Recognition of a Burkholderiales thioesterase by a minibinder

A surface made of strand, helix and loop poses a mixed chemical problem: its polar groups need partners to replace the water they lose, while its nonpolar groups need a complementary shape. The site considered here, on the Tol-pal system-associated acyl-CoA thioesterase from Burkholderiales, sets tyrosines and aliphatic side chains among charged ones.

The target sequence was: MAIETPTPLSTLDIRVYYEDTDAGGVMYYANYLKFFERGRTEWLRRLGVNQSELAAKEHRLFVIKKVEIQYRIPARLDDLLSIHSRITRLGHASITFDQSALRGNELLCQSGIQVACVDARTYRPAALTHELRTLLEKAQN

The starting design, a 64-residue minibinder, was: SDIVYVVVRKKKDGTYSLDIFIASEGNYISLTFYSEEHLLANAEYVKQRFGKKYKVKFEIEEEQ

This is the structural model for those sequences.
């Protein structure tokens, strides 16, 4: 009996720069959210989803709806972070990601992030398009 | 008219949270920290970031 793996894990390496830190070289914890956003962007890109084209062509955007994030260990100037991203739930008009930031094998930050799908012109809730849902469902498996 | 509620909480398990609720949008953000020092640094950041657009109200809760 094989153990089914969840959705594919995507990784993105990000170096912590001066602009990301306070005067003592400690990264502002809110910057993890920016790095996670980049991780989700690259996750979608690897599936063939270009968000600017999705907005222009299909009139769909993703906006943050809910964030639960655990800041375990601060990152510091010049750390190389590995941002791990995967889907844990696919809703009718939402995607929930599990995202983590690691330094080597050390877990610095762990999060659950729900993004909502909205109409790009009105910013009102909108269902995932059929094409997008099909692609995400395949990636979820 | 847009109000952001920020609840600063010291939990029984020794962790600290900033729970941020944007009333007009229904958005919810829960940040957990493992030290008071990190909580305080991030509370100031949240106050500055949201204070530019929202009226920010802080509440402090301690779980018994």
């Amino acid at each position: 009996m094989a153990i089914e793996t969840p959705t594919p894990l995507s990784t993105l390496d990000i170096r912590v720069y001066y602009e990301d830190t306070d005067a003592g070289g400690v990264m502002y914890y809110a910057n993890y959210l920016k790095f996670f956003e980049r991780g989700r962007t690259e996750w979608l890109r690897r599936l063939g989803v270009n968000q600017s084209e999705l907005a222009a062509k299909e009139h769909r955007l993703f906006v943050i709806k809910k964030v639960e994030i655990q800041y375990r260990i601060p990152a510091r100037l010049d750390d190389l972070l590995s941002i791990h991203s995967r889907i844990t739930r696919l809703g009718h008009a939402s995607i929930t990601f599990d995202q983590s930031a690691l330094r080597g094998n050390e877990l610095l930050c762990q999060s659950g992030i729900q993004v909502a799908c909205v109409d790009a012109r009105t910013y009102r809730p909108a269902a995932l398009t059929h094409e997008l849902r099909t692609l995400l469902e395949k990636a979820q498996n | 008219s847009d109000i952001v509620y920020v609840v600063v909480r010291k939990k029984k398990d020794g962790t600290y949270s900033l729970d941020i609720f944007i009333a007009s949008e229904g958005n919810y953000i829960s940040l957990t920290f493992y030290s008071e020092e990190h909580l305080l640094a991030n509370a100031e950041y949240v106050k500055q970031r949201f204070g530019k657009k929202y009226k920010v109200k802080f509440e402090i809760e301690e779980e018994q």

All structures and binding outcomes described here were computed, and none was measured in an assay. Each mutant was made from, and compared with, the best design so far, called the reference. The first reference was the starting design, which could not be placed reliably on the target.

With L31Y+Y45P, the binder was predicted to hold the target less firmly. Position 31 lay in its third strand and position 45 in its helix. Proline may have disturbed that helix, but neither design gave a dependable complex in which to trace the cause.

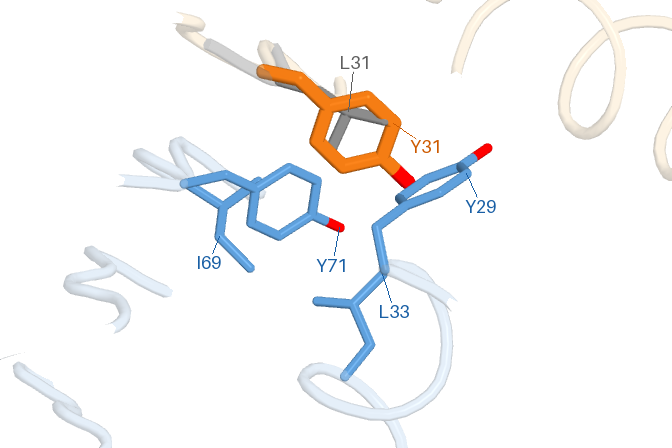
L31Y near target Y29, L33, I69 and Y71, with the old side chain in gray, the new one in orange and target residues in blue. Dashes in these pictures mark polar contacts in a single prediction; a bond that most other predictions lack is treated as absent in the text.

The helix edit Y45H was predicted to be affinity-neutral. With the smaller, more polar ring, the binder's placement remained uncertain, and the starting design stayed the reference.

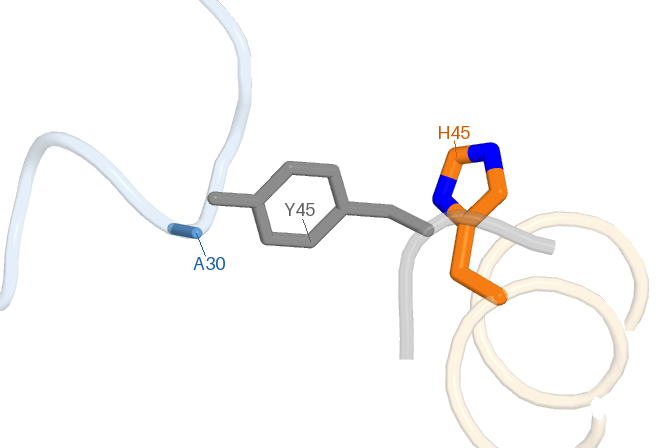
Y45H beside target A30.

The L31V mutant was predicted to bind far more tightly than the reference. A defined complex emerged, with binder V31 resting against target Y29 and I69. Valine is shorter than leucine and favors strand conformations, so it may have steadied the strand while fitting this nonpolar patch better. This mutant became the reference.

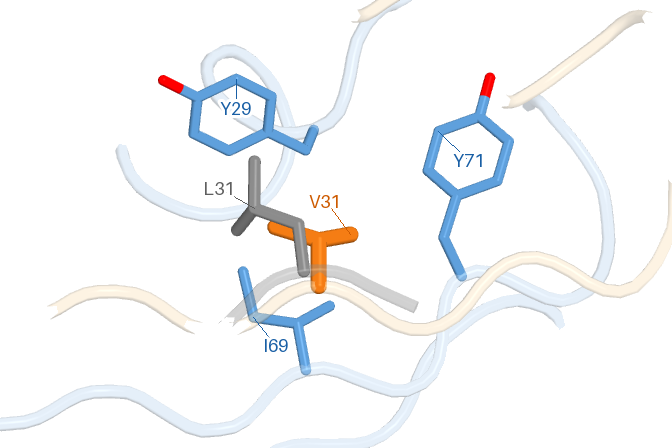
L31V among target Y29, I69 and Y71.

N42K+Y45W was expected to weaken binding greatly. In the reference helix, N42 had touched target Y28 and hydrogen-bonded to the backbone of target Y29, while Y45 had lain against target D22, Y28, Y29 and A30. The mutant could no longer be placed reliably. A lost hydrogen bond or crowding by the larger side chains could have been responsible, and the pair was discarded.

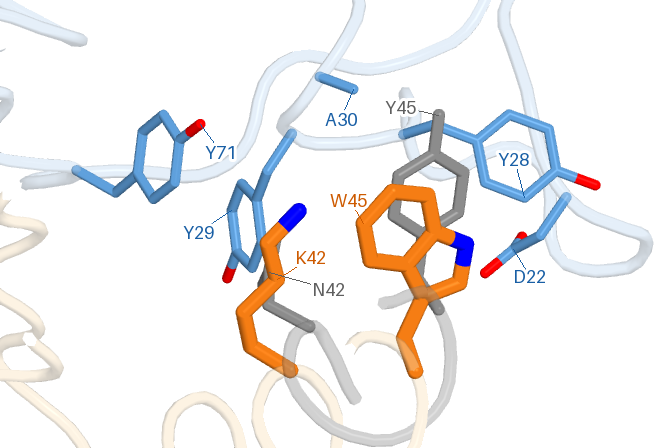
N42K+Y45W with target D22, Y28, Y29, A30 and Y71.

Modelling suggested that N27M+A41F enhanced recognition of the target. In the binder's third strand, N27 had touched target K65, whereas methionine met the nonpolar target I64. In the helix, A41 had only grazed target Y28, whereas phenylalanine covered target D22, V26 and Y28. Binder E25 also gained a backbone hydrogen bond to target K65, binder N42 traded target Y28 for Y71, and binder I20 left target Y29. Greater nonpolar burial plausibly helped, though neither edit could be credited alone. Both joined L31V in the reference.

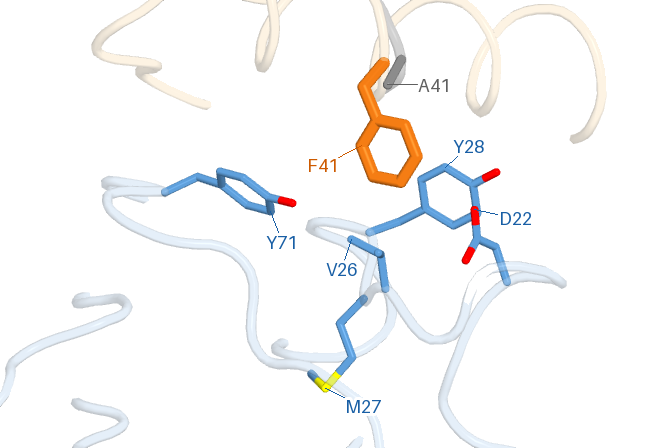
A41F with target D22, V26, M27, Y28 and Y71.

In comparison to this reference, the binder carrying V31T showed a predicted loss of affinity. Threonine still met target Y29 and I69, but binder Y45 lost touch with target Y29. Since threonine resembles valine in shape, the likely cost was a hydroxyl group in nonpolar surroundings. Valine was retained.

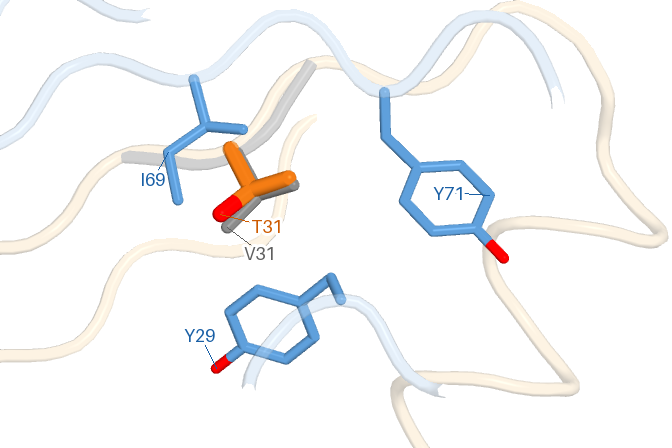
V31T among target Y29, I69 and Y71.

With Y28D+S30R, the modelled binder held the target about as firmly. Both strand positions kept their backbone hydrogen bonds, 28 with target K65 and V67, and 30 with target V67 and I69. The arginine added a salt bridge to target E68 without evident benefit, perhaps because water competed for the charges. Neither edit was kept.

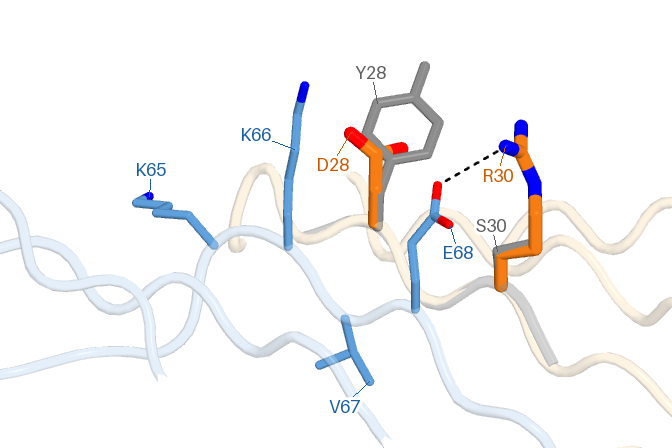
Y28D+S30R alongside target K65, K66, V67 and E68.

Taken alone, S30R was computed to be affinity-neutral and was set aside. Its backbone still paired with target V67 and I69, but the salt bridge did not appear, suggesting that this position contributed mainly through its main chain.

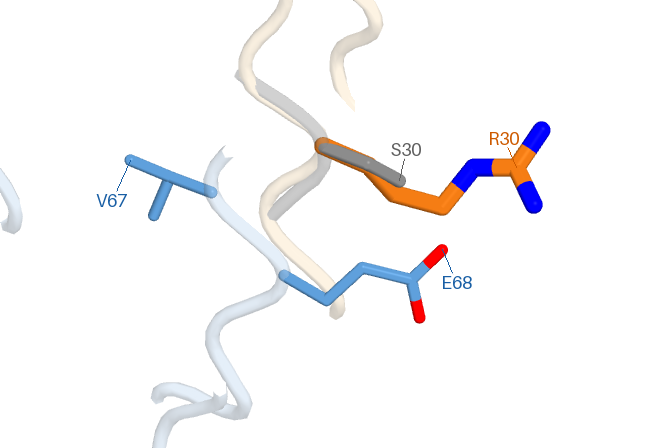
S30R beside target V67 and E68.

The H38D mutant was predicted to bind about as tightly as the reference, which it did not replace. In the binder's helix, histidine had touched target Y71 and P74, whereas the shorter aspartate reached only Y71. The proline contact therefore seemed dispensable.

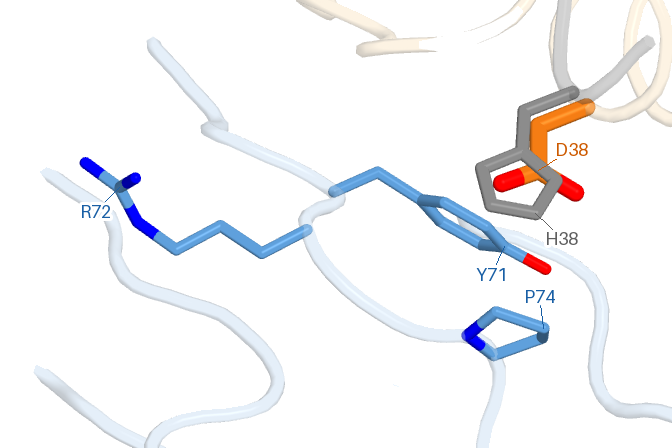
H38D with target Y71, R72 and P74.

F33W was expected to weaken binding severely and was rejected. The phenylalanine, in the binder's third strand, had leaned on target Y71, but with tryptophan no trustworthy complex was obtained. The larger indole ring may not have fitted there.

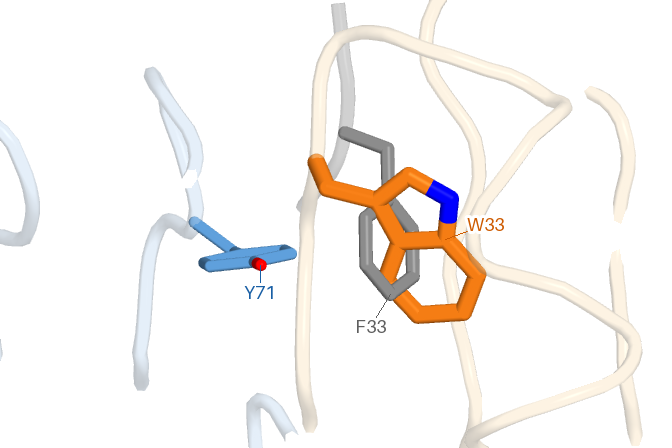
F33W beside target Y71.

Modelling suggested that S30R+H38D had little effect on recognition. As in the single mutants, binder R30 kept the backbone pairing with target V67 and I69, and binder D38 touched target Y71 but not P74. The combination revealed no cooperation, and the reference stood.

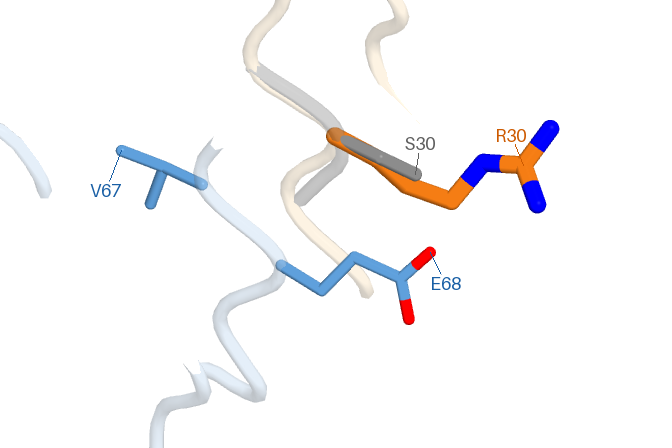
The S30R edit of this pair, with target V67 and E68.

In comparison to the reference, the binder carrying M27W+Y34H showed a large loss of predicted affinity. Tryptophan lay against target K65 instead of I64, and binder E25 lost its backbone hydrogen bond to K65. In the loop after the binder's third strand, histidine preserved the contact of Y34 with target R72 but not its hydrogen bond to target Q70. Either edit could have done the damage, and both were dropped.

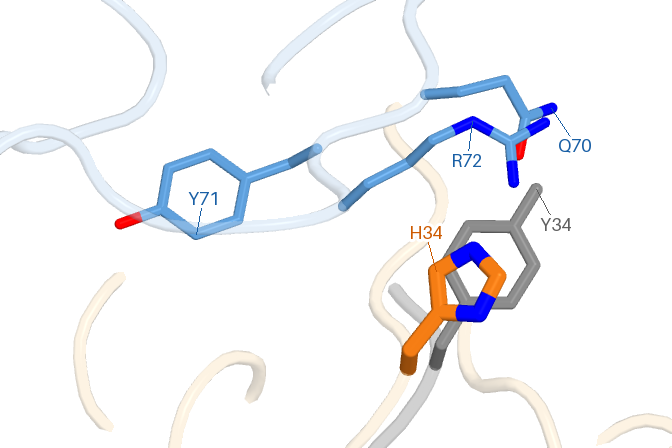
Y34H with target Q70, Y71 and R72.

With Y28Q, the binder was predicted to hold the target about as firmly. Its backbone hydrogen bonds to target K65 and V67 persisted, as they had with aspartate, implying that the ring mattered little. The reference kept its tyrosine.

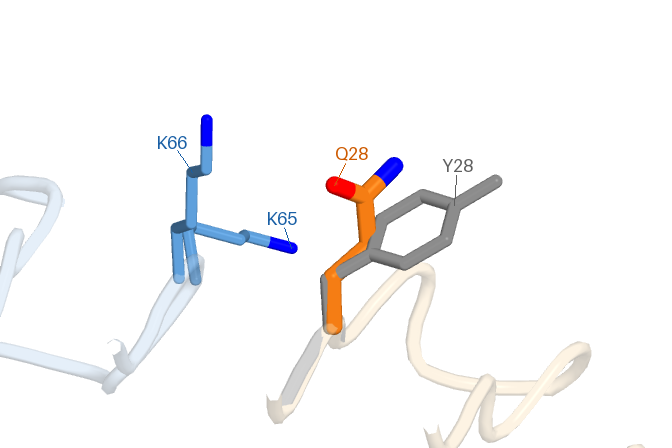
Binder edit Y28Q beside target K65 and K66.

Y45I was computed to be affinity-neutral and was not adopted. The tyrosine had covered target Y28, Y29 and A30, whereas isoleucine met target D22 and Y28. Binder I20 regained target Y29, binder N42 shifted from target Y29 to Y28, and target D22 lost its contact with binder F41 while forming a salt bridge with binder R49. These gains and losses apparently balanced.

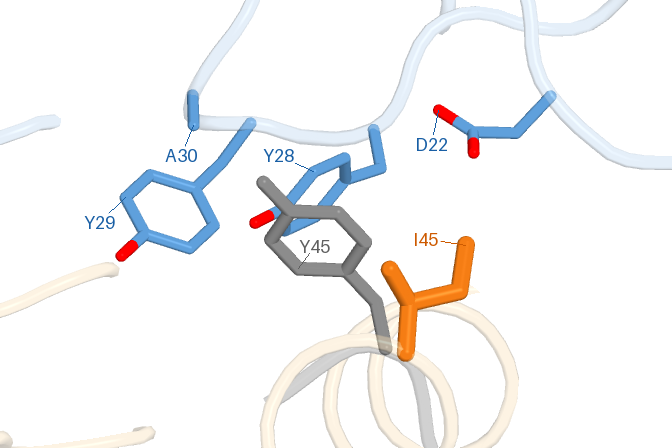
Y45I with target D22, Y28, Y29 and A30.

The F50Y mutant was predicted to bind about as tightly as the reference, which stayed in place. Either ring at this helix position only brushed target Y29, which probably left the added hydroxyl little to do. A renewed contact between binder I20 and target Y29 brought no evident advantage.

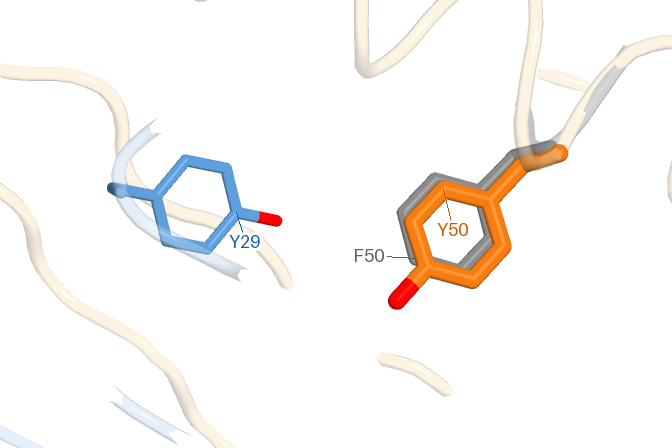
F50Y near target Y29.

F33M+F41M was expected to leave binding much as it was. Binder M33 still lay against target Y71, while binder M41 kept target Y28 but gave up D22 and V26, and binder I29 gained a contact with target Y29. Flexible, nonpolar methionines seemed adequate substitutes for the rings, but they were not carried forward.

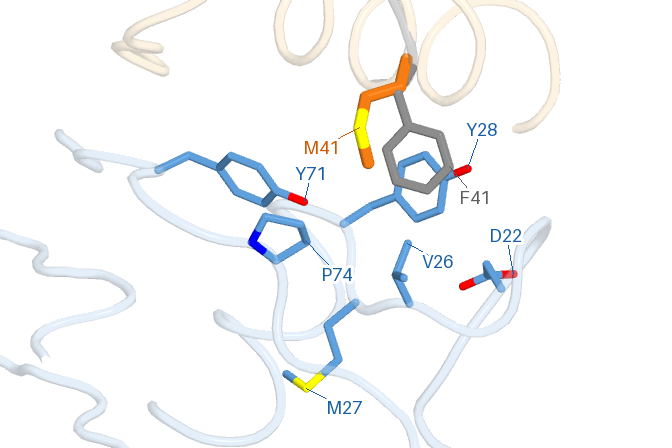
F41M with target D22, V26, M27, Y28, Y71 and P74.

The best design overall was thus N27M+L31V+A41F, which had a confidently modelled interface and was predicted to bind far better than the starting design.

Its sequence was: SDIVYVVVRKKKDGTYSLDIFIASEGMYISVTFYSEEHLLFNAEYVKQRFGKKYKVKFEIEEEQ

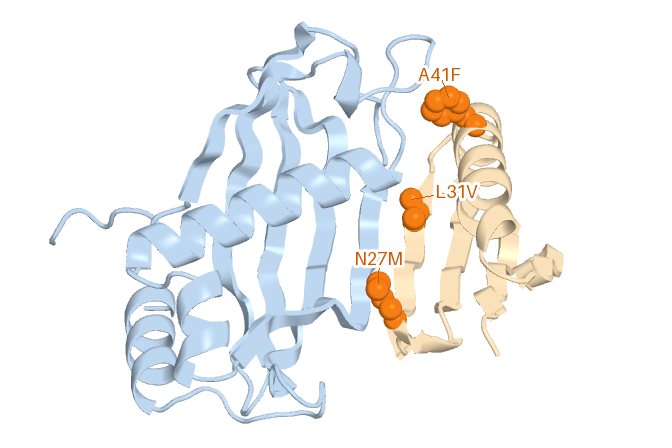
The final complex, with the target in pale blue, the binder in pale orange and the side chains from N27M+L31V+A41F as orange spheres.

For this target, the predictions favored a binder strand paired with the target strand from K65 to Y71, through the backbone of binder positions 28, 30 and 32. Positions 28 and 30 accepted polar or charged replacements without gain. The neighboring side chains were more selective. Binder position 31, against target Y29 and I69, did best with a compact nonpolar residue, valine surpassing both leucine and threonine. Binder position 33, against target Y71, suited phenylalanine and, in a double mutant, methionine. At the ends of the strand, the favored design set binder M27 on target I64 and hydrogen-bonded binder Y34 to target Q70, although neither was tested alone.

The predictions also favored a helix covering target Y28 and Y29, with a sizeable nonpolar side chain at binder position 41 and binder N42 bonded to the target backbone, both inferred from paired edits. Tyrosine or isoleucine served at binder position 45, and positions 38 and 50 tolerated the changes tried. Added salt bridges brought no net predicted benefit. The choices to avoid were a hydroxyl at binder position 31, tryptophan at 33, and the combinations L31Y+Y45P, N42K+Y45W and M27W+Y34H.